Interviewer: Our subject is a surface of strands and flanking loops on the PRC barrel domain of ribosome maturation factor RimM from Corynebacterium jeikeium, covered by a 63-residue minibinder.

The target sequence is: DDGFYDHELEGLTAYLLAPGTDLKGDEIQLGDLVGEVVAVEHTPAGQLLVILIDAESQLPTAGKEVLVPFRHQIVPVVDLEEEILVLTPPEGL

The starting binder is: QEIFVLFLPDLLRSSDPDLRRVGRDTYAYALRRAANGGAPLPAAPPPPPPADGYDRDYRARRR

Co-folded model of the target and the binder:
Amino acid sequence: DDGFYDHELEGLTAYLLAPGTDLKGDEIQLGDLVGEVVAVEHTPAGQLLVILIDAESQLPTAGKEVLVPFRHQIVPVVDLEEEILVLTPPEGL
Amino acid sequence: QEIFVLFLPDLLRSSDPDLRRVGRDTYAYALRRAANGGAPLPAAPPPPPPADGYDRDYRARRR
């Protein structure tokens, strides 16, 4: 039980992590809506989420599908009860 | 059809060499997918144990 089935991730709503959120705290603040996970692909690069970016998003990819590597540095939160996940750019050293 | 990778610049400049590799491999996959008409490519063989592991506490978040 170390991972997620594809169907558990499909349909989740993706948000950005709010700026300044402390991932070690009990409270995760959601930033802007990103979109919806529409598929999971299993590739030589690993598991990739396919996210359809919300059509009204401020991201330049609004209305398009993007690939997101499924790694905790990029996807620190998956909450199946609330049906959301949270995305953040990976941090440097 | 162009295929985008979220956070690609951040992945490519990460201090973690595994994340830099993930960025390069994901970009290469996206280019191949775009060259193949945007369709998903055949599934990869079962992956080795996760390089950075997904933290179970995050996936089992309580209410």

How do they meet?

Designer: The binder's opening stretch pairs with the backbone of target L67, and its first helix lies against target P69, I74 and P90. Its second helix reaches across to target E41, and a long tail follows. The structures and effects on binding are a prediction model's presumably reasonable guesses, and none is measured.

Interviewer: Trial 1 is D10E. Is that a better, worse or equivalent binder?

Designer: Equivalent, by prediction. The longer acid in the first helix rests against target P89 and P90 just as aspartate does. The starting design stays.

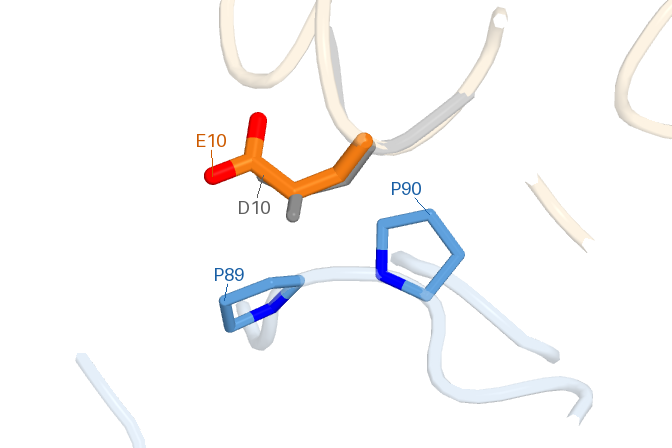
D10E beside target P89 and P90, with the old side chain gray, the new one orange and target residues blue. Only one of the repeated predictions is pictured each time, with dashes for its possible hydrogen bonds; the text goes by what most predictions agree on, which may be fewer bonds.

Interviewer: Are F7H, D25V and R59Y good or bad for binding?

Designer: Neither, in the model. Histidine trades the phenyl ring's packing against target L87 and P89 for hydrogen bonds with T88. Valine adds target P44, and the tail tyrosine leaves target D1 and D2 for target F4. The binder shifts, gains and losses perhaps cancel, and nothing is kept.

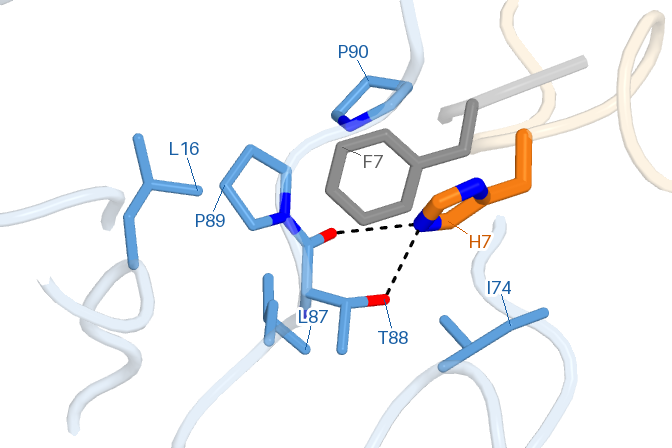
F7H among target I74, L87, T88, P89 and P90.

Interviewer: Does F4Y improve binding?

Designer: No, it is predicted to be roughly neutral and is left out. Either ring lies against target T61, K64 and V66, with the backbone bond to L67 intact. The hydroxyl seems to add nothing.

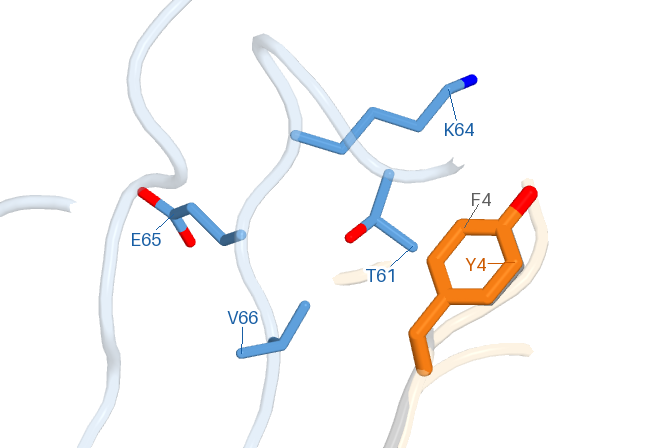
F4Y beside target T61, K64 and V66.

Interviewer: Is complex formation favoured or disfavoured by I3S, Y29G and A30L?

Designer: Strongly disfavoured, and the model can no longer place the binder reliably. Beforehand, binder I3 touches target L67, A30 grazes it, and binder Y29 covers target T43, L48 and L67 while hydrogen-bonding to E41. Glycine removes that ring and may loosen the second helix, though the other mutations could share the blame.

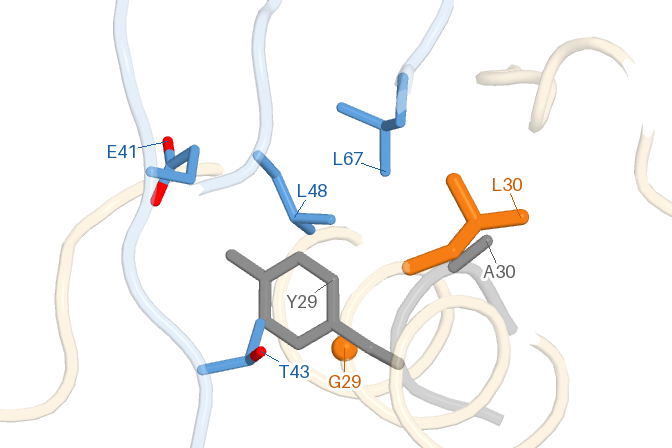
Y29G and A30L with target E41, T43, L48 and L67.

Interviewer: Would L6F, L19K and D25N be worth keeping?

Designer: No, predicted binding declines. Each position retains its partners, and the new phenylalanine also reaches target L87. However, binder F7 loses target I74, L87 and T88, suggesting that the larger ring crowds its neighbour.

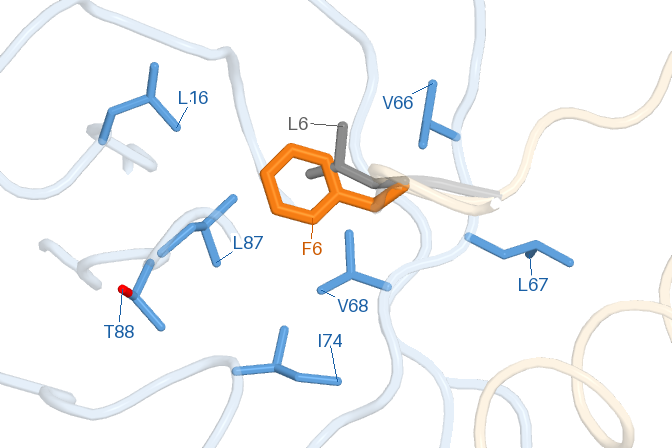
L6F among target V66, L67, V68 and L87.

Interviewer: Imagine the best design so far with only L11D, Y58R and R59E changed. How does its affinity compare?

Designer: Its predicted affinity is far lower. Binder L11 sits on target P69, I74 and P90, which aspartate hardly reaches, and a charge probably suits that nonpolar patch poorly. The mutated tail residues also let go of target P76, D1 and D2.

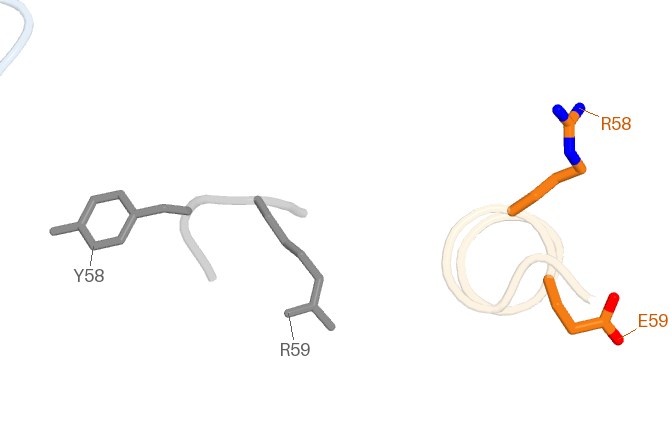
Y58R and R59E, with the old binder laid onto the new pose.

Interviewer: How do you rate D10E, L11K and V22A: better, worse or equivalent?

Designer: Far worse, as modelled. Lysine keeps target P69 and I74 but loses P90, alanine only brushes P69, and binder F7 changes partners. D10E is neutral alone, so suspicion falls on the charge at 11 and the smaller side chain at 22.

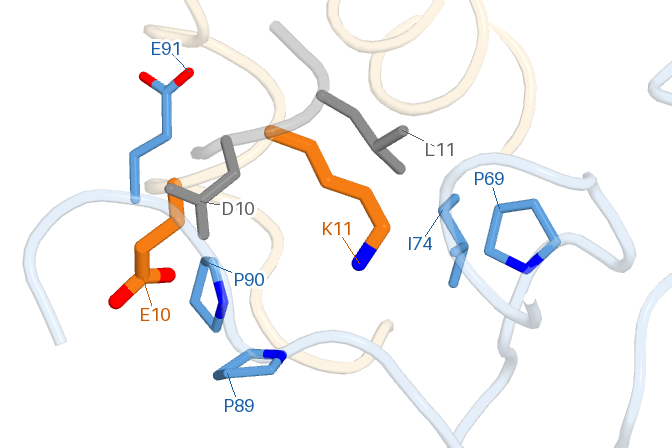
L11K and D10E near target P69, I74, P89 and P90.

Interviewer: Good or bad for binding: L19Y, A43P and R59P?

Designer: Good, by prediction, and this becomes the best design so far. In the second helix, leucine touches only target Q73, whereas the broader tyrosine also spans R71, I74 and P90. Binder P59 lies on target D2 and G3, giving up arginine's bond to D1, while position 43 still only skims target H42. The prolines may stiffen the tail, but no mutation can be credited separately.

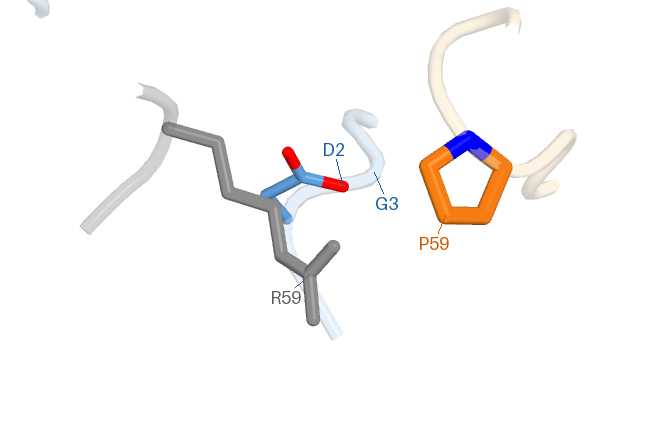
R59P by target D2 and G3, with the old binder laid onto the new pose.

Interviewer: Do L6I, P46Y and Y58D improve on that design?

Designer: No, they make computed binding worse. In this design, binder Y58 nestles among target D2, F4, F70, R71 and H72 and bonds to the V75 backbone; aspartate holds none of them. Isoleucine loses target V66. The new Y46 gains packing and a hydrogen bond with target H42, apparently too little to compensate.

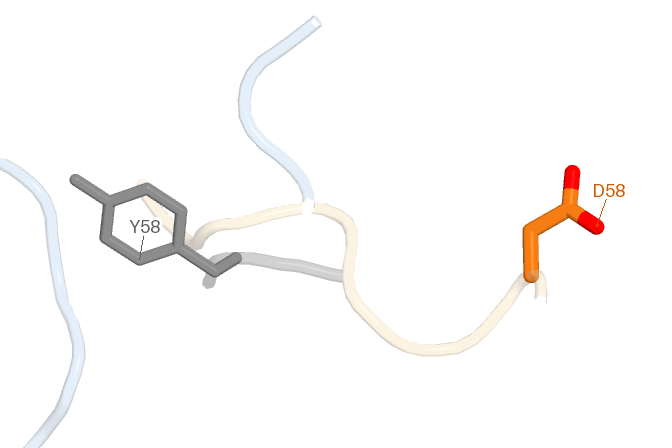
Y58D, with the old binder superimposed on the new pose.

Interviewer: Does S15Q favour or disfavour the complex?

Designer: Neither, in the prediction. This loop serine sits at the fringe of target E91, G92 and L93. Glutamine reaches G92 without evident benefit, so serine stays.

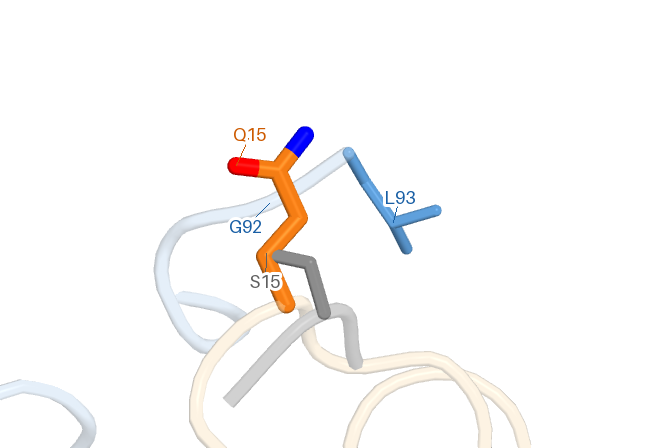
S15Q beside target G92 and L93.

Interviewer: If L11R, A44E and P50N were adopted, would they earn their place?

Designer: No, binding is expected to decline. Arginine touches target I74 in place of P69 and P90, and binder F7 is displaced, again suggesting that charge at 11 disturbs this patch. Glutamate keeps the backbone bond to target H42 but loses T43. Position 50 has no lasting partner either way.

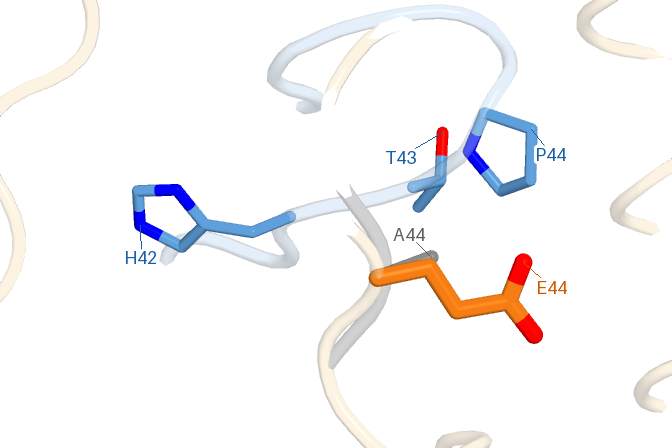
A44E alongside target H42, T43 and P44.

Interviewer: Picture a version differing only by R33S, D55Q and P59E. What happens to affinity?

Designer: It is predicted to be much lower. Serine removes the second helix's salt bridges to target E41 and E65. Glutamate at 59 leaves target D2 and G3, possibly repelled by that acidic end, although binder Q55 picks up backbone bonds there. The whole binder shifts, so the causes are hard to separate.

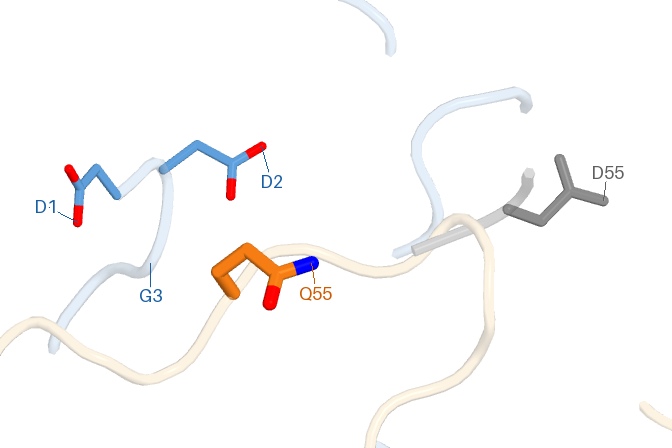
D55Q near target D1, D2 and G3, with the old binder laid onto the new pose.

Interviewer: Do A44P, D57Y and Y58F give a better, worse or equivalent binder?

Designer: A worse one, as computed. Proline has no amide hydrogen, which fits the loss of the backbone bond to target H42. Replacing binder D57 removes a salt bridge with target R71. Phenylalanine, lacking the hydroxyl, loses the bond to target V75 and retains only R71 and H72. Any of these could matter.

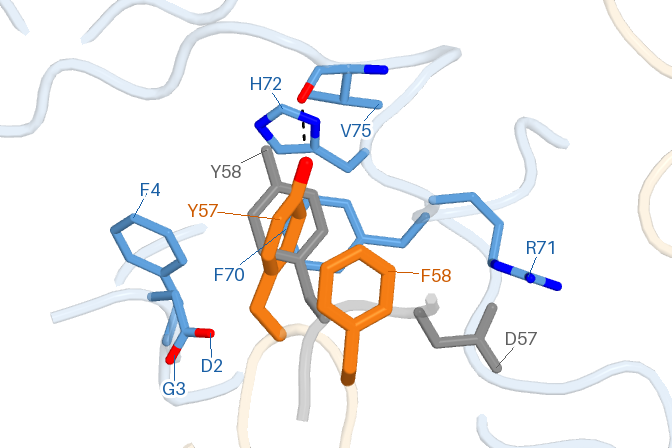
Y58F and D57Y with target F70, R71, H72 and V75.

Interviewer: Is L11I good or bad for binding?

Designer: Good, the model predicts, and it joins the best design so far. Isoleucine keeps target P69 and P90 and adds I74. Nearby, binder R13 and S15 gain backbone bonds with target L93 and E91. A side chain that stays nonpolar but branches closer to the backbone may seat the first helix better.

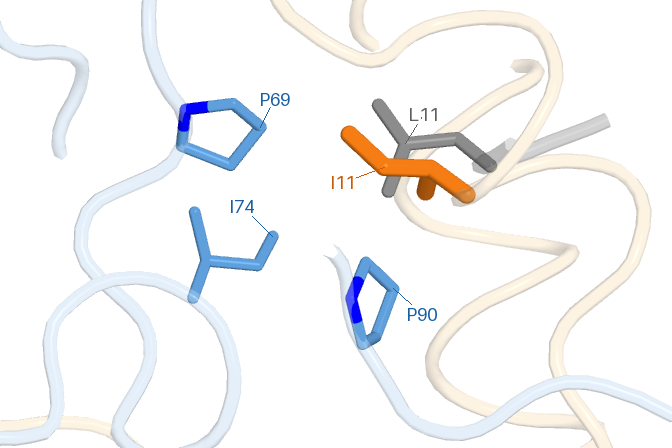
L11I against target P69, I74 and P90.

Interviewer: Does the trial with F7V, Y19L and Y58L improve binding?

Designer: No, predicted binding gets much worse. Valine loses target L16, L87, T88 and P89. Leucine at 19 keeps only target Q73, without tyrosine's bonds to the H72 and Q73 backbone, and leucine at 58 scarcely meets the target. The binder shifts, suggesting that smaller nonpolar groups cannot replace all these rings at once.

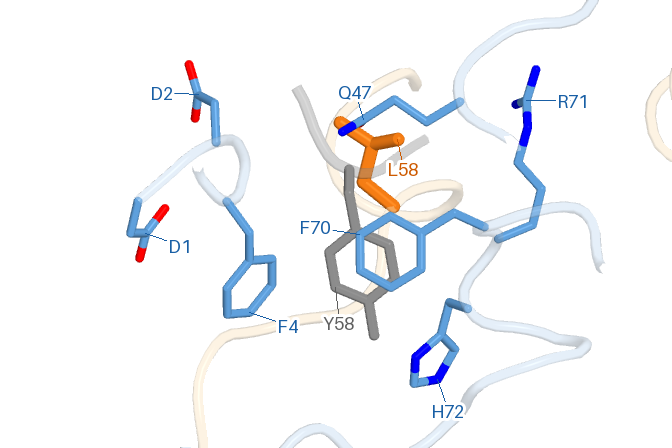
Y58L near target D2, F4, F70, R71 and H72.

Interviewer: Is the complex favoured or disfavoured by D25Y, P47Y and R63W?

Designer: Disfavoured, in the model. Binder P47 fits against target A45 and G46, whereas its replacement finds no stable partner. Position 25 still touches only target A45, and the terminal tryptophan reaches target H42. The added bulk seems not to repay the lost fit.

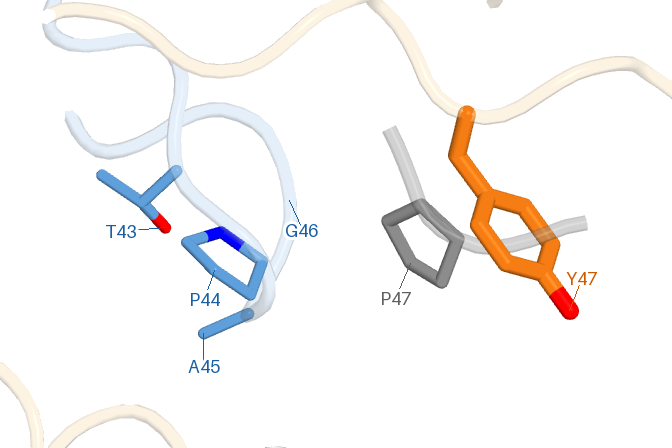
P47Y beside target T43, P44, A45 and G46.

Interviewer: Would S14Y be worth adopting?

Designer: No, modelled binding declines. Tyrosine spreads over target Q73, P90, E91 and G92, but serine's hydrogen bond to the E91 backbone disappears. So do bonds from binder R13, S15 and Y19 to the target backbone. This loop probably needs a small residue here to lie close.

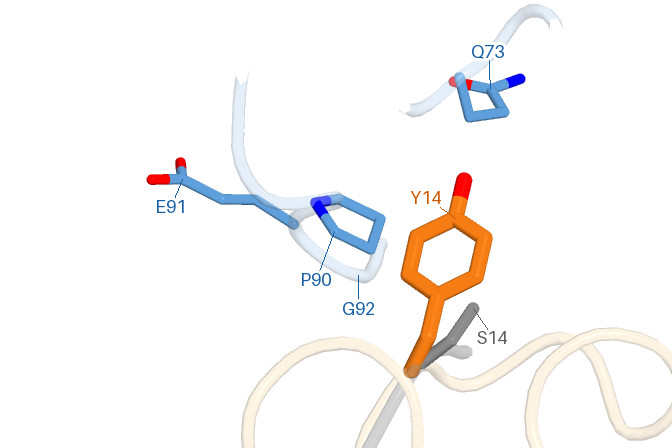
S14Y among target Q73, P90, E91 and G92.

Interviewer: Suppose only F4I, R13W and S15I are introduced. How does affinity compare?

Designer: It is far lower, by prediction. Isoleucine at 4 preserves the packing and the backbone bond to target L67. Positions 13 and 15, however, lose their bonds to target L93 and E91 and come away. That release is the likelier cause, though this trial does not isolate it.

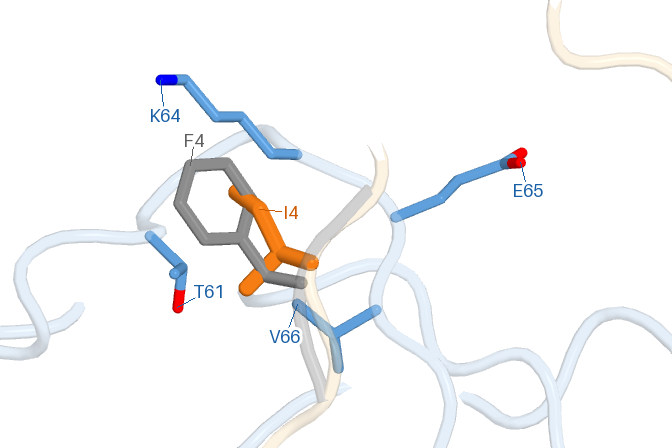
F4I beside target T61, K64 and V66.

Interviewer: Evaluate P45Y, R56N and P59Q: better, worse or equivalent?

Designer: Worse, as predicted. Tyrosine finds no steady partner where proline skims target T43 and P44, asparagine loses the backbone bond to target H72, and glutamine loosens the contact with target D2 and G3. Binder A44 also loses its bond to target H42. Removing the prolines may leave the tail too flexible.

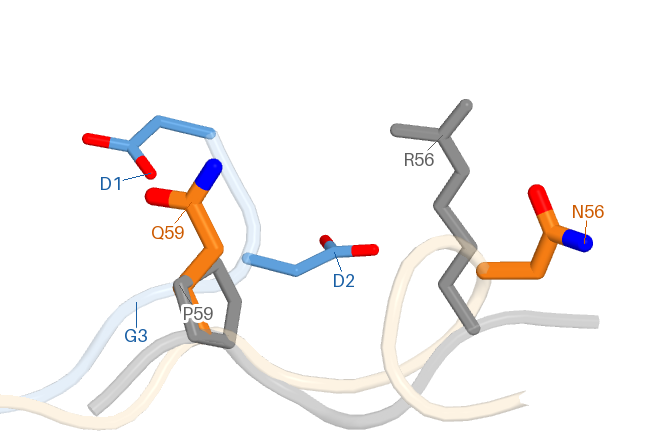
P59Q and R56N with target D1, D2 and G3.

Interviewer: Which design is best overall?

Designer: The one carrying L11I, L19Y, A43P and R59P. It is predicted to bind far better than the start, with a confidently modelled interface.

Its sequence is: QEIFVLFLPDILRSSDPDYRRVGRDTYAYALRRAANGGAPLPPAPPPPPPADGYDRDYPARRR

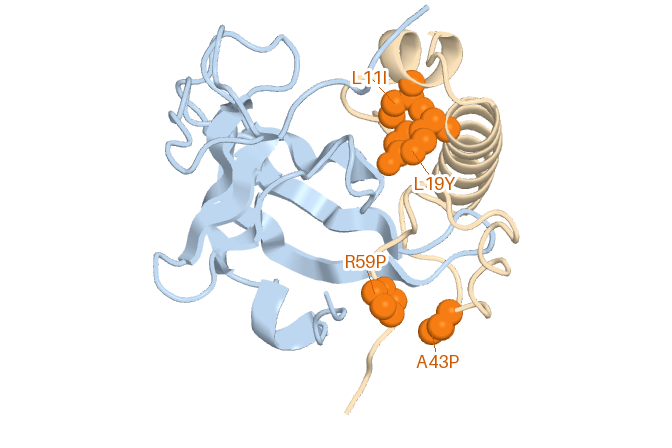
The final complex, with the target pale blue, the binder pale orange and side chains that differ from the start as orange spheres.

Interviewer: What does this target want from a binder?

Designer: The predictions favour nonpolar cover around target P69, I74, L87 and P90, supplied by binder F7, I11 and Y19, with the tyrosine also bonding to the target backbone. They favour backbone pairing with target L67 through binder positions 4 and 6, where 4 accepts phenylalanine or tyrosine, and a small serine at 14 beside target E91.

The favoured design also sets binder Y29 across target T43, L48 and L67, and positive R33 against target E41 and E65. Its tail offers a backbone amide at 44, an acid at 57 facing target R71, tyrosine at 58, and prolines at 47 and 59. The preferences at 11 and 14 rest on single mutations; most others are inferred from grouped ones.

The predictions argue against charge at 11, bulk at 14, stripping the rings from 19, 29 or 58, and adding large side chains whose new contacts come at the cost of existing backbone hydrogen bonds.